Q: How does an antibody grip a largely helical surface where arginines and lysines crowd beside a small hydrophobic patch? The target is a peptidase C39-like domain-containing protein from Bacillales.

Its sequence is: MGLIESFRGKSQYDPDIDPAQQNSACGPVTAYTMIGHLLGACPMSVSDLYRSFGGTPLGLSVRKFIKGASRLLGNGWTVRRCSLDELKEEVIAGRPVAAKFDKWFSFRWFGNYTFAYHWVPVVGFSEENGDTILIVHDNGGRGRPSRIRRVSHSRNRPILTFVRMTPAH

The starting Fv is: VH: QVQLVQSGAEVKKPGASVKVSCKASGYDFRYDSIHWVRQAPGQGLEWMGWILPLIGRTNYAQKVQGRVTMTADTSTSTAYMDLRSLRSDDTAVYYCAREDPDYGLLVWGQGTTVTVSS VL: DIVMTQTPLSLSVTPGQPASISCKSSQSLINEENINDLYWYLQKPGQPPQLLIYEGSNRASGVPDRFSGSGSGTDFTLKISRVEAEDVGIYYCMQSLQDPYTFGQGTKVEIK

The two are predicted to dock like this:
């Protein structure tokens, strides 16, 4: 069981985000909130992250997310894919983990997934009936702020990728 | 059309400094990294580092760490590479290159020859 | 640092004949999207490098189809199906998987 209670979510539809980017800004918003948590403030706006990471209306690839975040955080940090067990370690250490859901570009189209395509920060987890439940901050909606959601790991496992941002030694 | 135009050739004595400029046009300079790569006469390409213009974040190759400063002026869309305490083995053509998020080091400047001799 | 090793270092080709250049990396160049962060450049005499192949096998815009890239992980090949006079120069492989970006030593291609 772990939860980062101090984490501040953000809606991808907030008015400070370029309207042309809002519908595909879930990756940049996820990076923004995570880096803001780790550093106290993110040095770029969501719209700047969108452009700098190479976001498009089709979204943001894991490679672009990792490369952009690594450069923004600098050499004191390591940004890479991680396992579910590593995700649990990060959350216990007080660090969020990015989760990408992507049934379209993973080519796993036929399953009962919580999201077809989405980036969210994972801020907690619990163990329930042999499943890990991911506690995420969603990316809000139009007129709705970001809020906590509970997402089954086992239900979404085929389309999930995790990315951690960890202090380098 | 994306273009990087560099400052002219420089001749320096050992111990001096050189500052090479790289003026960008045809894209939004703020969001893509600018890399510096050098090539000694008759030699291959050697990566020196990058700068992210919007926030001034840099990463330098270990060989030049401590002697190089990369800067960017977003108001003039110009990147700079300042190399100090020059040695004869710093004689090279210095290139700036814009990194495209999809295509890598796609657009290169024309190069700036720096000659270090006593 | 990822070491990039090219062979041969020099290649003399009769016009119209094929050429093949090998690039080997000291570790896998496969990234988080299962794509190779491997690039091929041509540096013509007196010019800056120009991109030929990105991500191991994709031709850059405007690059003739006689150029092809193949391979994965640690072993990569650039092929020119029919070498032309304009193909003369030095060919470099480069990795962008991690900093520092590193280049192979270069392969000089000449017409004999």
């Amino acid at each position: 069981m772990g939860l980062i209670e101090s984490f501040r979510g953000k809606s991808q539809y907030d008015p400070d985000i370029d309207p042309a980017q809002q519908n595909s800004a879930c990756g940049p918003v996820t990076a923004y909130t995570m880096i803001g948590h780790l550093l106290g403030a993110c040095p770029m706006s969501v719209s700047d992250l969108y452009r700098s990471f190479g976001g498009t209306p089709l979204g943001l690839s894991v490679r672009k997310f990792i490369k952009g975040a690594s450069r923004l955080l600098g050499n004191g940090w390591t940004v890479r894919r991680c396992s579910l067990d590593e995700l649990k370690e990060e959350v216990i250490a007080g660090r969020p983990v990015a989760a990408k859901f992507d049934k379209w570009f993973s080519f796993r189209w036929f399953g009962n997934y919580t999201f077809a395509y989405h980036w969210v920060p994972v801020v907690g987890f619990s163990e329930e009936n042999g499943d890990t439940i991911l506690i995420v901050h969603d990316n809000g909606g139009r007129g709705r702020p970001s809020r906590i959601r509970r997402v089954s790991h086992s239900r979404n496992r085929p389309i999930l990728t995790f990315v951690r941002m960890t202090p380098a030694h | 059309q994306v273009q990087l135009v560099q400052s002219g050739a420089e001749v320096k004595k050992p111990g001096a400094s050189v500052k090479v400029s790289c003026k960008a046009s045809g894209y939004d300079f703020r969001y893509d990294s600018i890399h510096w790569v050098r090539q000694a006469p008759g030699q291959g390409l050697e990566w020196m580092g990058w700068i992210l213009p919007l926030i001034g974040r840099t990463n330098y190759a270990q060989k030049v760490q401590g002697r190089v400063t990369m800067t960017a002026d977003t108001s003039t869309s110009t990147a700079y590479m300042d190399l100090r305490s020059l040695r004869s083995d710093d004689t090279a053509v210095y290139y700036c290159a814009r990194e495209d998020p999809d295509y890598g080091l796609l657009v290169w400047g024309q190069g700036t020859t720096v000659t270090v001799s006593s | 640092d990822i070491v990039m090793t090219q062979t041969p270092l020099s290649l003399s080709v009769t016009p119209g004949q094929p050429a093949s250049i090998s690039c080997k990396s000291s570790q896998s160049l496969i990234n988080e999207e299962n794509i190779n962060d491997l690039y091929w450049y041509l540096q013509k005499p007196g010019q800056p490098p120009q991109l030929l192949i990105y991500e191991g096998s994709n031709r850059a815009s405007g690059v003739p189809d006689r150029f092809s890239g193949s391979g994965s992980g640690t072993d990569f090949t650039l092929k020119i199906s029919r070498v032309e006079a304009e193909d003369v120069g030095i060919y470099y492989c480069m990795q962008s998987l991690q900093d520092p970006y590193t280049f192979g030593q270069g392969t000089k291609v000449e017409i004999k």

A: In principle, it has to offset those charges while covering the exposed hydrocarbon. Every structure and outcome here is predicted by computer, and none is measured. Binder residues carry VH or VL, unprefixed residues are the target's, and numbering runs sequentially along each chain.

Q: What comes of swapping VL asparagine 31 to leucine? The asparagine rests against the target's Arg63.

A: Predicted affinity is about the same, so the starting design remains the incumbent, the best so far. Leucine touches Arg63 and Ile66, and its backbone hydrogen-bonds to Arg81. However, VL Glu32 stops lying against Ile66 and Arg81, so gains and losses may cancel.

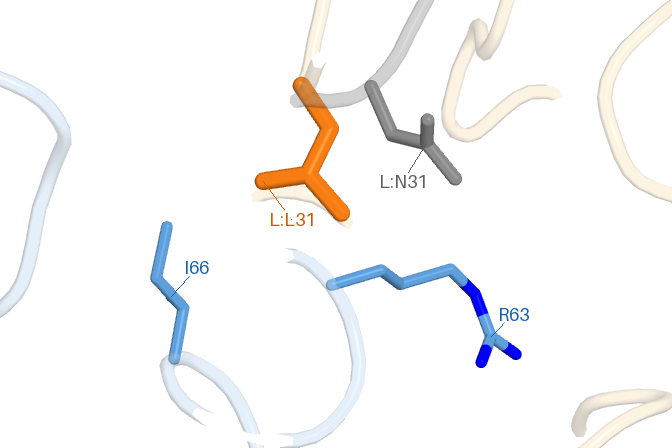
VL asparagine 31 (gray) to leucine (orange), with the target's Arg63 and Ile66 in blue. Dashes in these pictures mark polar contacts in a single prediction; some don't hold up in repeat predictions, and the text doesn't count them.

Q: VH Ser33 hydrogen-bonds to Arg71. What about serine 33 to threonine?

A: This variant has higher predicted affinity and becomes the incumbent. Threonine nestles against Arg71 in place of the hydrogen bond, and VL Glu32 gains close contact with Arg63. The added methyl group probably improves the fit with little extra bulk.

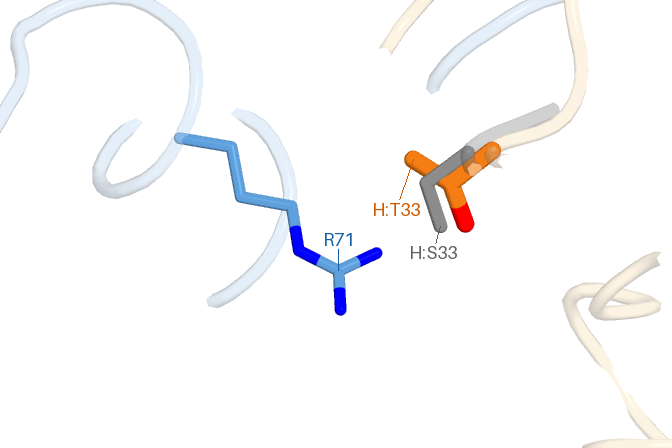
VH serine 33 to threonine, with the target's Arg71.

Q: VH Trp50 lies against that same arginine. How does tryptophan 50 to glutamate fare?

A: Predicted affinity is far lower. The complex cannot be modelled with confidence, so there are no new contacts to interpret. A plausible reason is that the broad aromatic ring supports Arg71 and the surrounding loops in a way that a negative charge cannot.

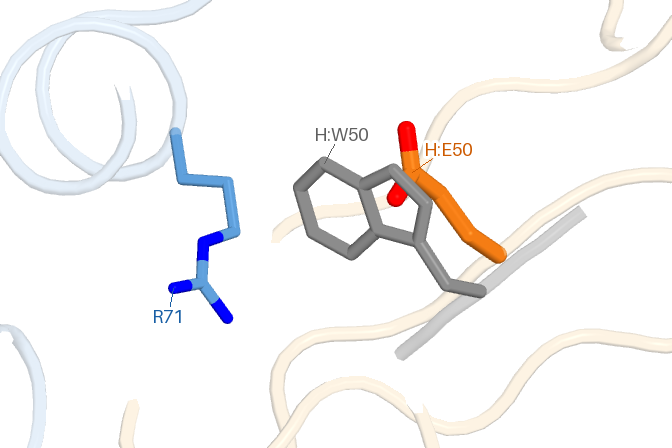
VH tryptophan 50 to glutamate, with the target's Arg71.

Q: And VH arginine 30 to lysine? The arginine sits near the target's Arg51, another positive charge.

A: There is little change in predicted affinity, and the swap is not kept. Lysine makes no lasting target contact. VH Asp28 gains a salt bridge to Arg51 and VH Thr33 a hydrogen bond to Arg71, but VL Glu32 and VL Leu97 give up contacts with Arg63, perhaps offsetting any benefit.

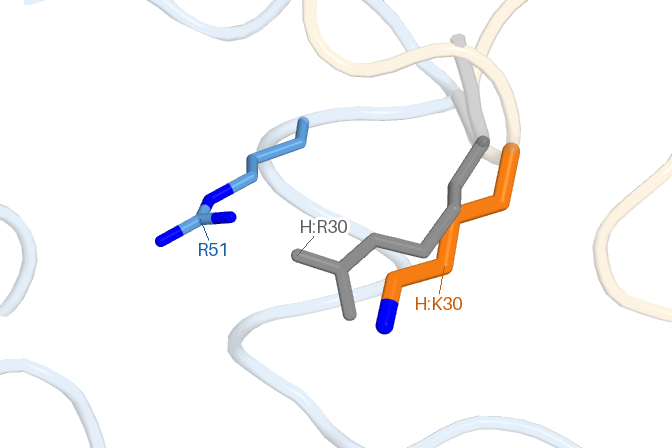
VH arginine 30 to lysine, with the target's Arg51.

Q: VH Tyr31 lies across Asp48, Arg51 and Ser52, hydrogen-bonding to the aspartate and arginine. What does tyrosine 31 to histidine do?

A: It gives higher predicted affinity and joins VH Thr33 in the incumbent. Histidine covers the same residues, with a hydrogen bond to Asp48 and a backbone bond to Ser52, but none to Arg51. The contacts alone don't explain the gain; a smaller polar ring may sit more comfortably.

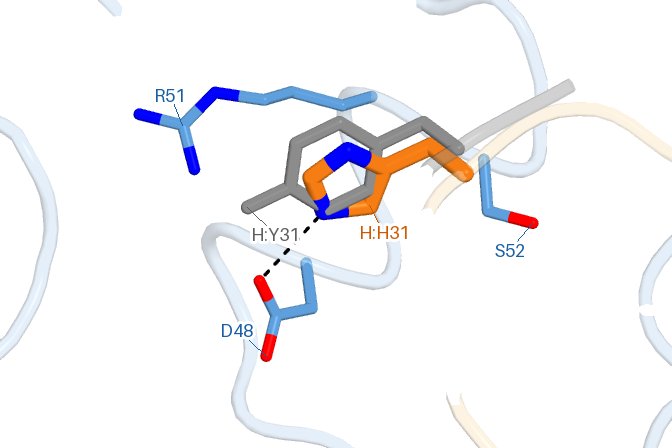
VH tyrosine 31 to histidine, with the target's Asp48, Arg51 and Ser52.

Q: What about VL leucine 97 to tryptophan, where the leucine's backbone hydrogen-bonds to Arg63?

A: Predicted affinity comes out lower, so leucine stays. Tryptophan finds no stable partner on the target, and the backbone bond disappears. Nearby contacts shift both ways: VL Glu32, for example, gains a salt bridge to Arg81 but leaves Ile66. The bulky ring may displace the loops around Arg63.

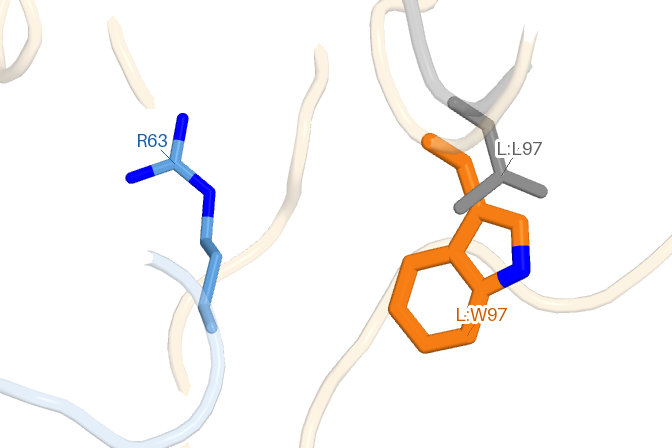
VL leucine 97 to tryptophan, with the target's Arg63.

Q: Returning to the ring against Arg71, what happens with VH tryptophan 50 to aspartate?

A: The variant is lower in predicted affinity than the incumbent. Aspartate does form a salt bridge with Arg71, and VH Ile55 reaches Pro43. With both acids falling short here, the ring's broad surface seems to be worth more than an extra charge pair.

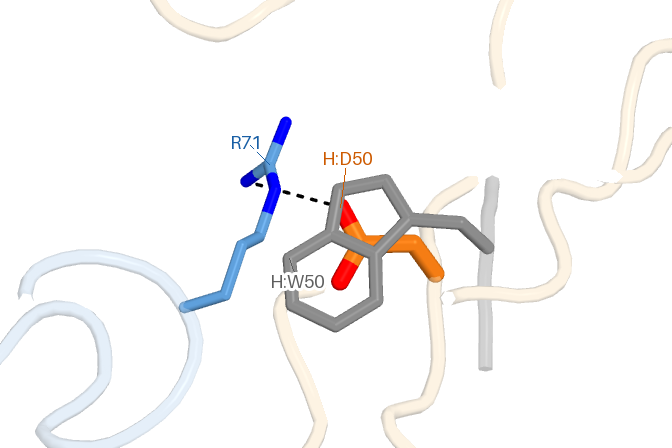
VH tryptophan 50 to aspartate, with the target's Arg71.

Q: VH Leu54 touches Met44 and Asp48. How does leucine 54 to aspartate compare?

A: Its predicted affinity is lower. The aspartate still touches Met44 but brings a negative charge close to Asp48, which loses its hydrogen bond with VH His31. Repulsion between the acids is the likely cost, along with poorer hydrophobic cover for the methionine.

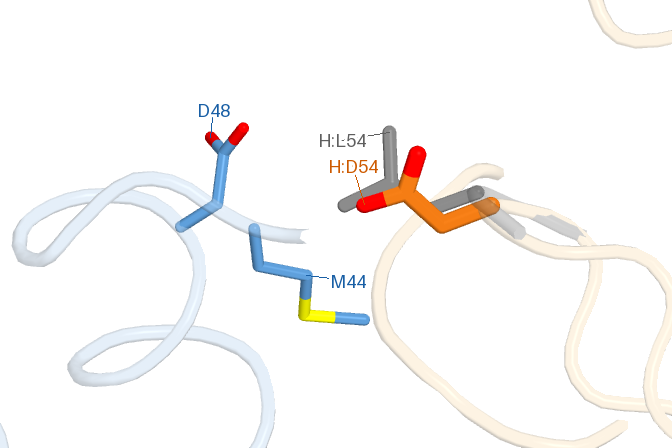
VH leucine 54 to aspartate, with the target's Met44 and Asp48.

Q: Next door, VH Ile55 sits against Met44 and Leu72 in the incumbent. What of isoleucine 55 to phenylalanine?

A: Much lower affinity is predicted. Phenylalanine keeps Leu72 but trades Met44 for Pro43. That shift hardly accounts for so large a drop, though it suggests that a flat, rigid ring suits this patch less well than a branched aliphatic chain.

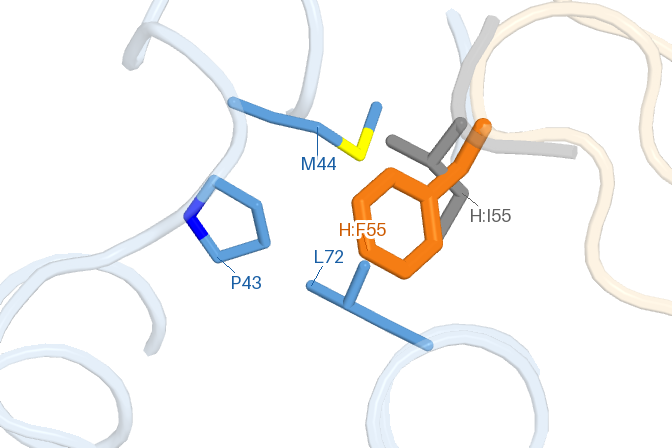
VH isoleucine 55 to phenylalanine, with the target's Pro43, Met44 and Leu72.

Q: VL Asp37 forms a salt bridge with Arg63. What follows from aspartate 37 to asparagine?

A: The swap leaves predicted affinity lower. Asparagine only grazes Arg63, although backbone hydrogen bonds appear from VH Pro101 to Arg63 and from VL Ser96 to Lys67. Since the amide is nearly the same size as the acid, the missing charge is the probable cause.

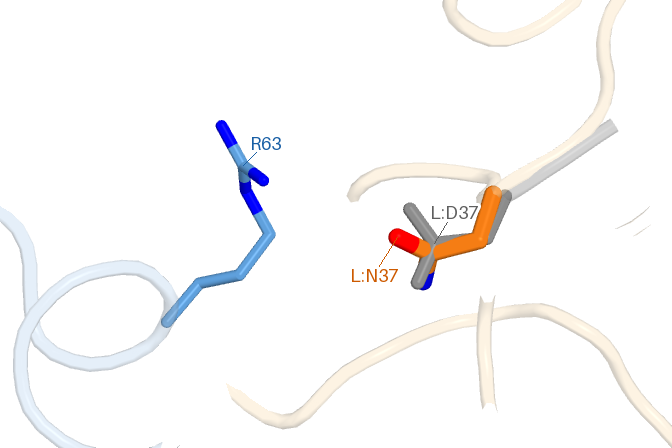
VL aspartate 37 to asparagine, with the target's Arg63.

Q: And VL tyrosine 101 to proline? The tyrosine hydrogen-bonds to Lys67 and Arg71.

A: Predicted affinity is lower here too. Proline has no consistent contact with the target, and VH Thr33 slips off Arg71. VL Ser96 bonds to Lys67 and VL Asp99 pairs with Arg71, but these apparently cannot replace a hydroxyl held out on a long, rigid side chain.

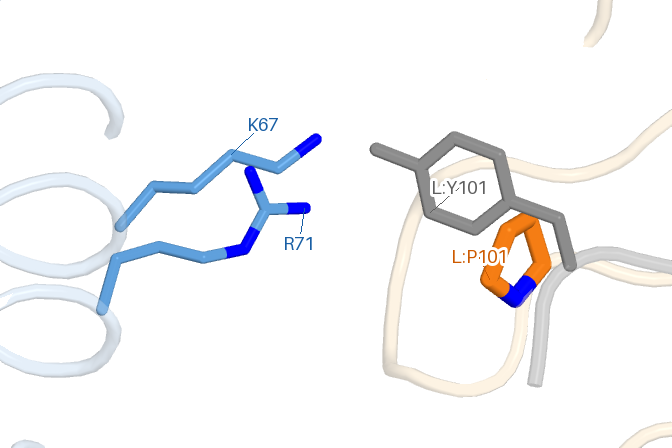
VL tyrosine 101 to proline, with the target's Lys67 and Arg71.

Q: VH Leu52 leans on Met44. What does leucine 52 to methionine bring?

A: Predicted affinity is essentially level, and the incumbent keeps leucine. The methionine lies against Arg71 and Leu72 instead of Met44, while VH Thr33 loses its contact with Arg71. This looks like an even exchange of packing.

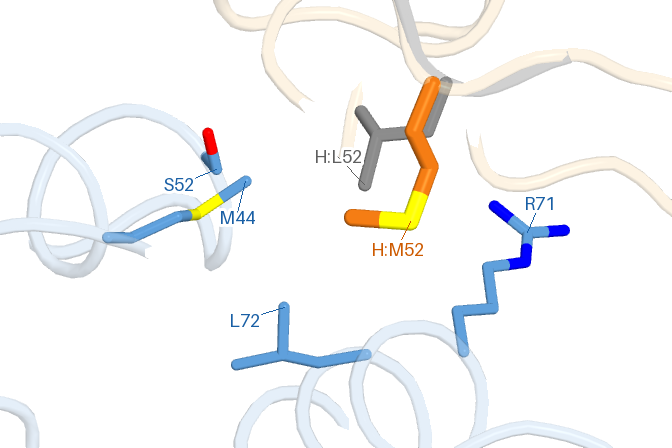
VH leucine 52 to methionine, with the target's Met44, Ser52, Arg71 and Leu72.

Q: In CDR-H3, VH Pro101 rests on the target's Gly54. How about proline 101 to glycine?

A: That variant shows lower predicted affinity. Glycine makes a backbone hydrogen bond to Arg63, and VL Ser96 makes one to Lys67, but the Gly54 contact is gone. Proline probably helps both by covering a spot that has no side chain and by stiffening its own loop.

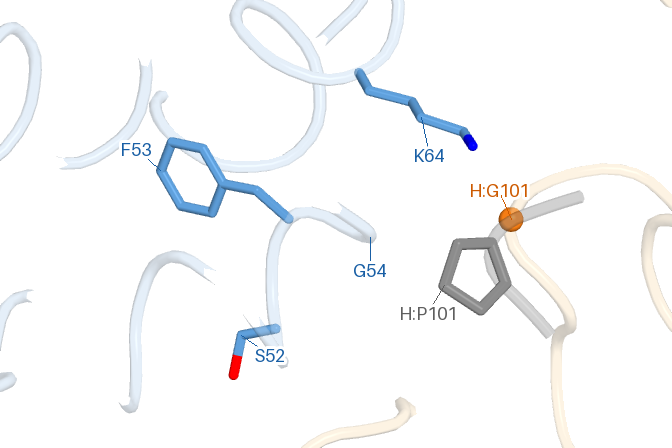
VH proline 101 to glycine, with the target's Ser52, Phe53, Gly54 and Lys64.

Q: VL Ser96 hydrogen-bonds to Arg63 through its backbone. What is the effect of serine 96 to tryptophan?

A: Affinity is predicted to be lower. Tryptophan spreads against Arg63 and Lys67, and its backbone bonds to Lys67 instead. Meanwhile VH Glu99 loses its salt bridge to Lys67, and VH Thr33 parts from Arg71. The large ring seems to make room for itself at its neighbours' expense.

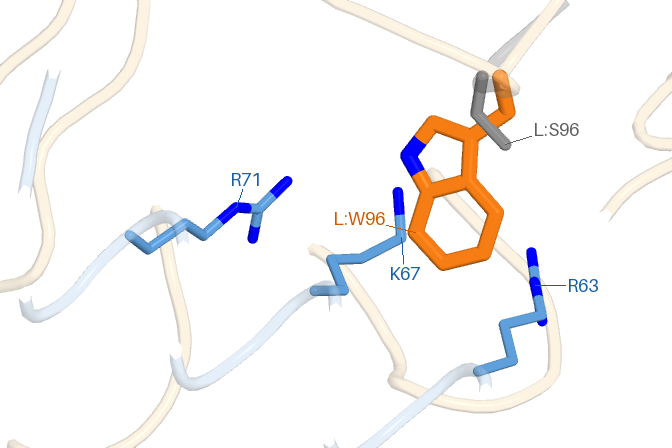
VL serine 96 to tryptophan, with the target's Arg63, Lys67 and Arg71.

Q: VL Glu33 runs along Ser61, Val62 and Arg63, hydrogen-bonding to the backbone of the valine and arginine. What about glutamate 33 to aspartate?

A: Predicted affinity is higher, making this variant the incumbent. Aspartate keeps those backbone bonds, still touches Arg63 and adds a hydrogen bond to Ser61, though VL Glu32 loses its backbone bond to Arg81. The shorter acid may fit better at the start of this helix, where exposed backbone NH groups welcome a negative charge.

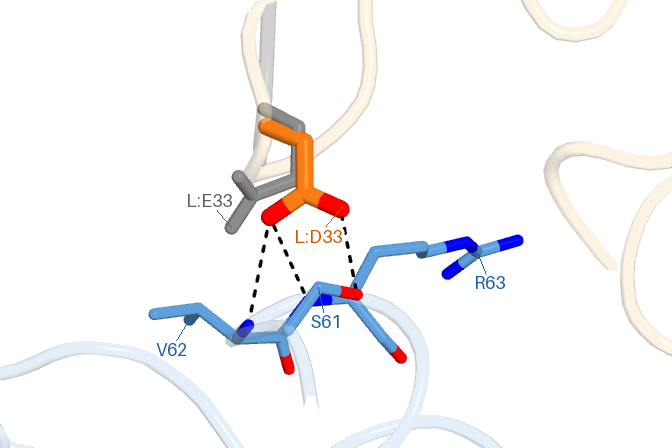
VL glutamate 33 to aspartate, with the target's Ser61, Val62 and Arg63.

Q: VH Thr33 sits against Arg71. How does threonine 33 to glutamate turn out?

A: It yields lower predicted affinity, so threonine stays. Glutamate touches Arg71 and forms a salt bridge with it, and VL Asp99 pairs with that arginine too. These contacts don't explain the loss. Possibly a longer acid is costly to accommodate where VH Glu99 already supplies a countercharge.

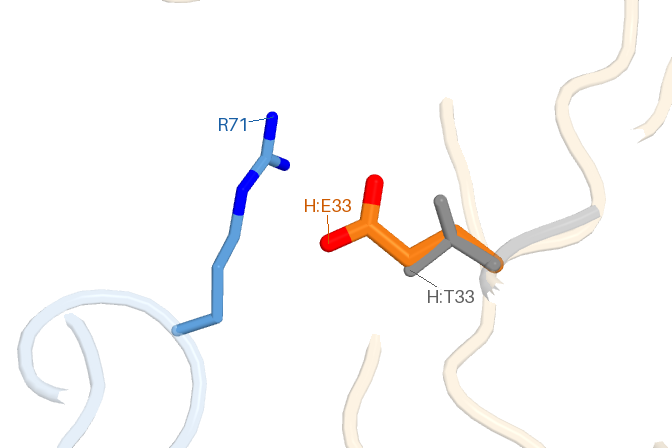
VH threonine 33 to glutamate, with the target's Arg71.

Q: Which design is best overall?

A: It combines VH serine 33 to threonine, VH tyrosine 31 to histidine and VL glutamate 33 to aspartate. Its predicted affinity is far higher than the starting design's, and its interface is modelled with confidence.

Its sequence is: VH: QVQLVQSGAEVKKPGASVKVSCKASGYDFRHDTIHWVRQAPGQGLEWMGWILPLIGRTNYAQKVQGRVTMTADTSTSTAYMDLRSLRSDDTAVYYCAREDPDYGLLVWGQGTTVTVSS VL: DIVMTQTPLSLSVTPGQPASISCKSSQSLINEDNINDLYWYLQKPGQPPQLLIYEGSNRASGVPDRFSGSGSGTDFTLKISRVEAEDVGIYYCMQSLQDPYTFGQGTKVEIK

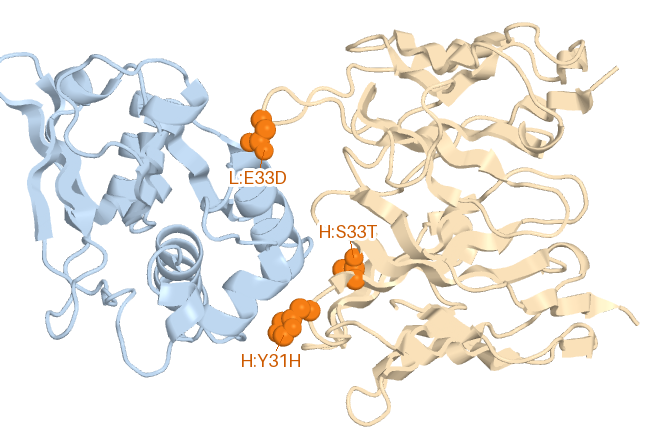
The whole final complex, with the target in pale blue, the binder in pale orange and the side chains that differ from the start as orange spheres.

Q: So what does this target want from a binder?

A: The predictions favor acids in particular places. Around Arg63, they favor a charged VL Asp37 and a short VL Asp33 at the start of the helix. The best design also pairs VL Glu32 with Arg63, VH Asp102 with Lys64, and VH Glu99 with Lys67 and Arg71, though no swap tests those directly.

Around Arg71, they favor shape over added charge: aromatic VH Trp50, compact VH Thr33 and hydrogen-bonding VL Tyr101. The Met44 patch suits aliphatic side chains at VH 52, 54 and 55, with methionine tolerated at VH 52. A small polar ring at VH 31 suits Asp48 and its neighbours, and VH Pro101 suits Gly54.

They disfavor acids at VH 33, 50 and 54, and bulky aromatics at VH 55, VL 96 and VL 97. Even on this positively charged surface, a new salt bridge need not raise predicted affinity when it replaces a side chain that already fits.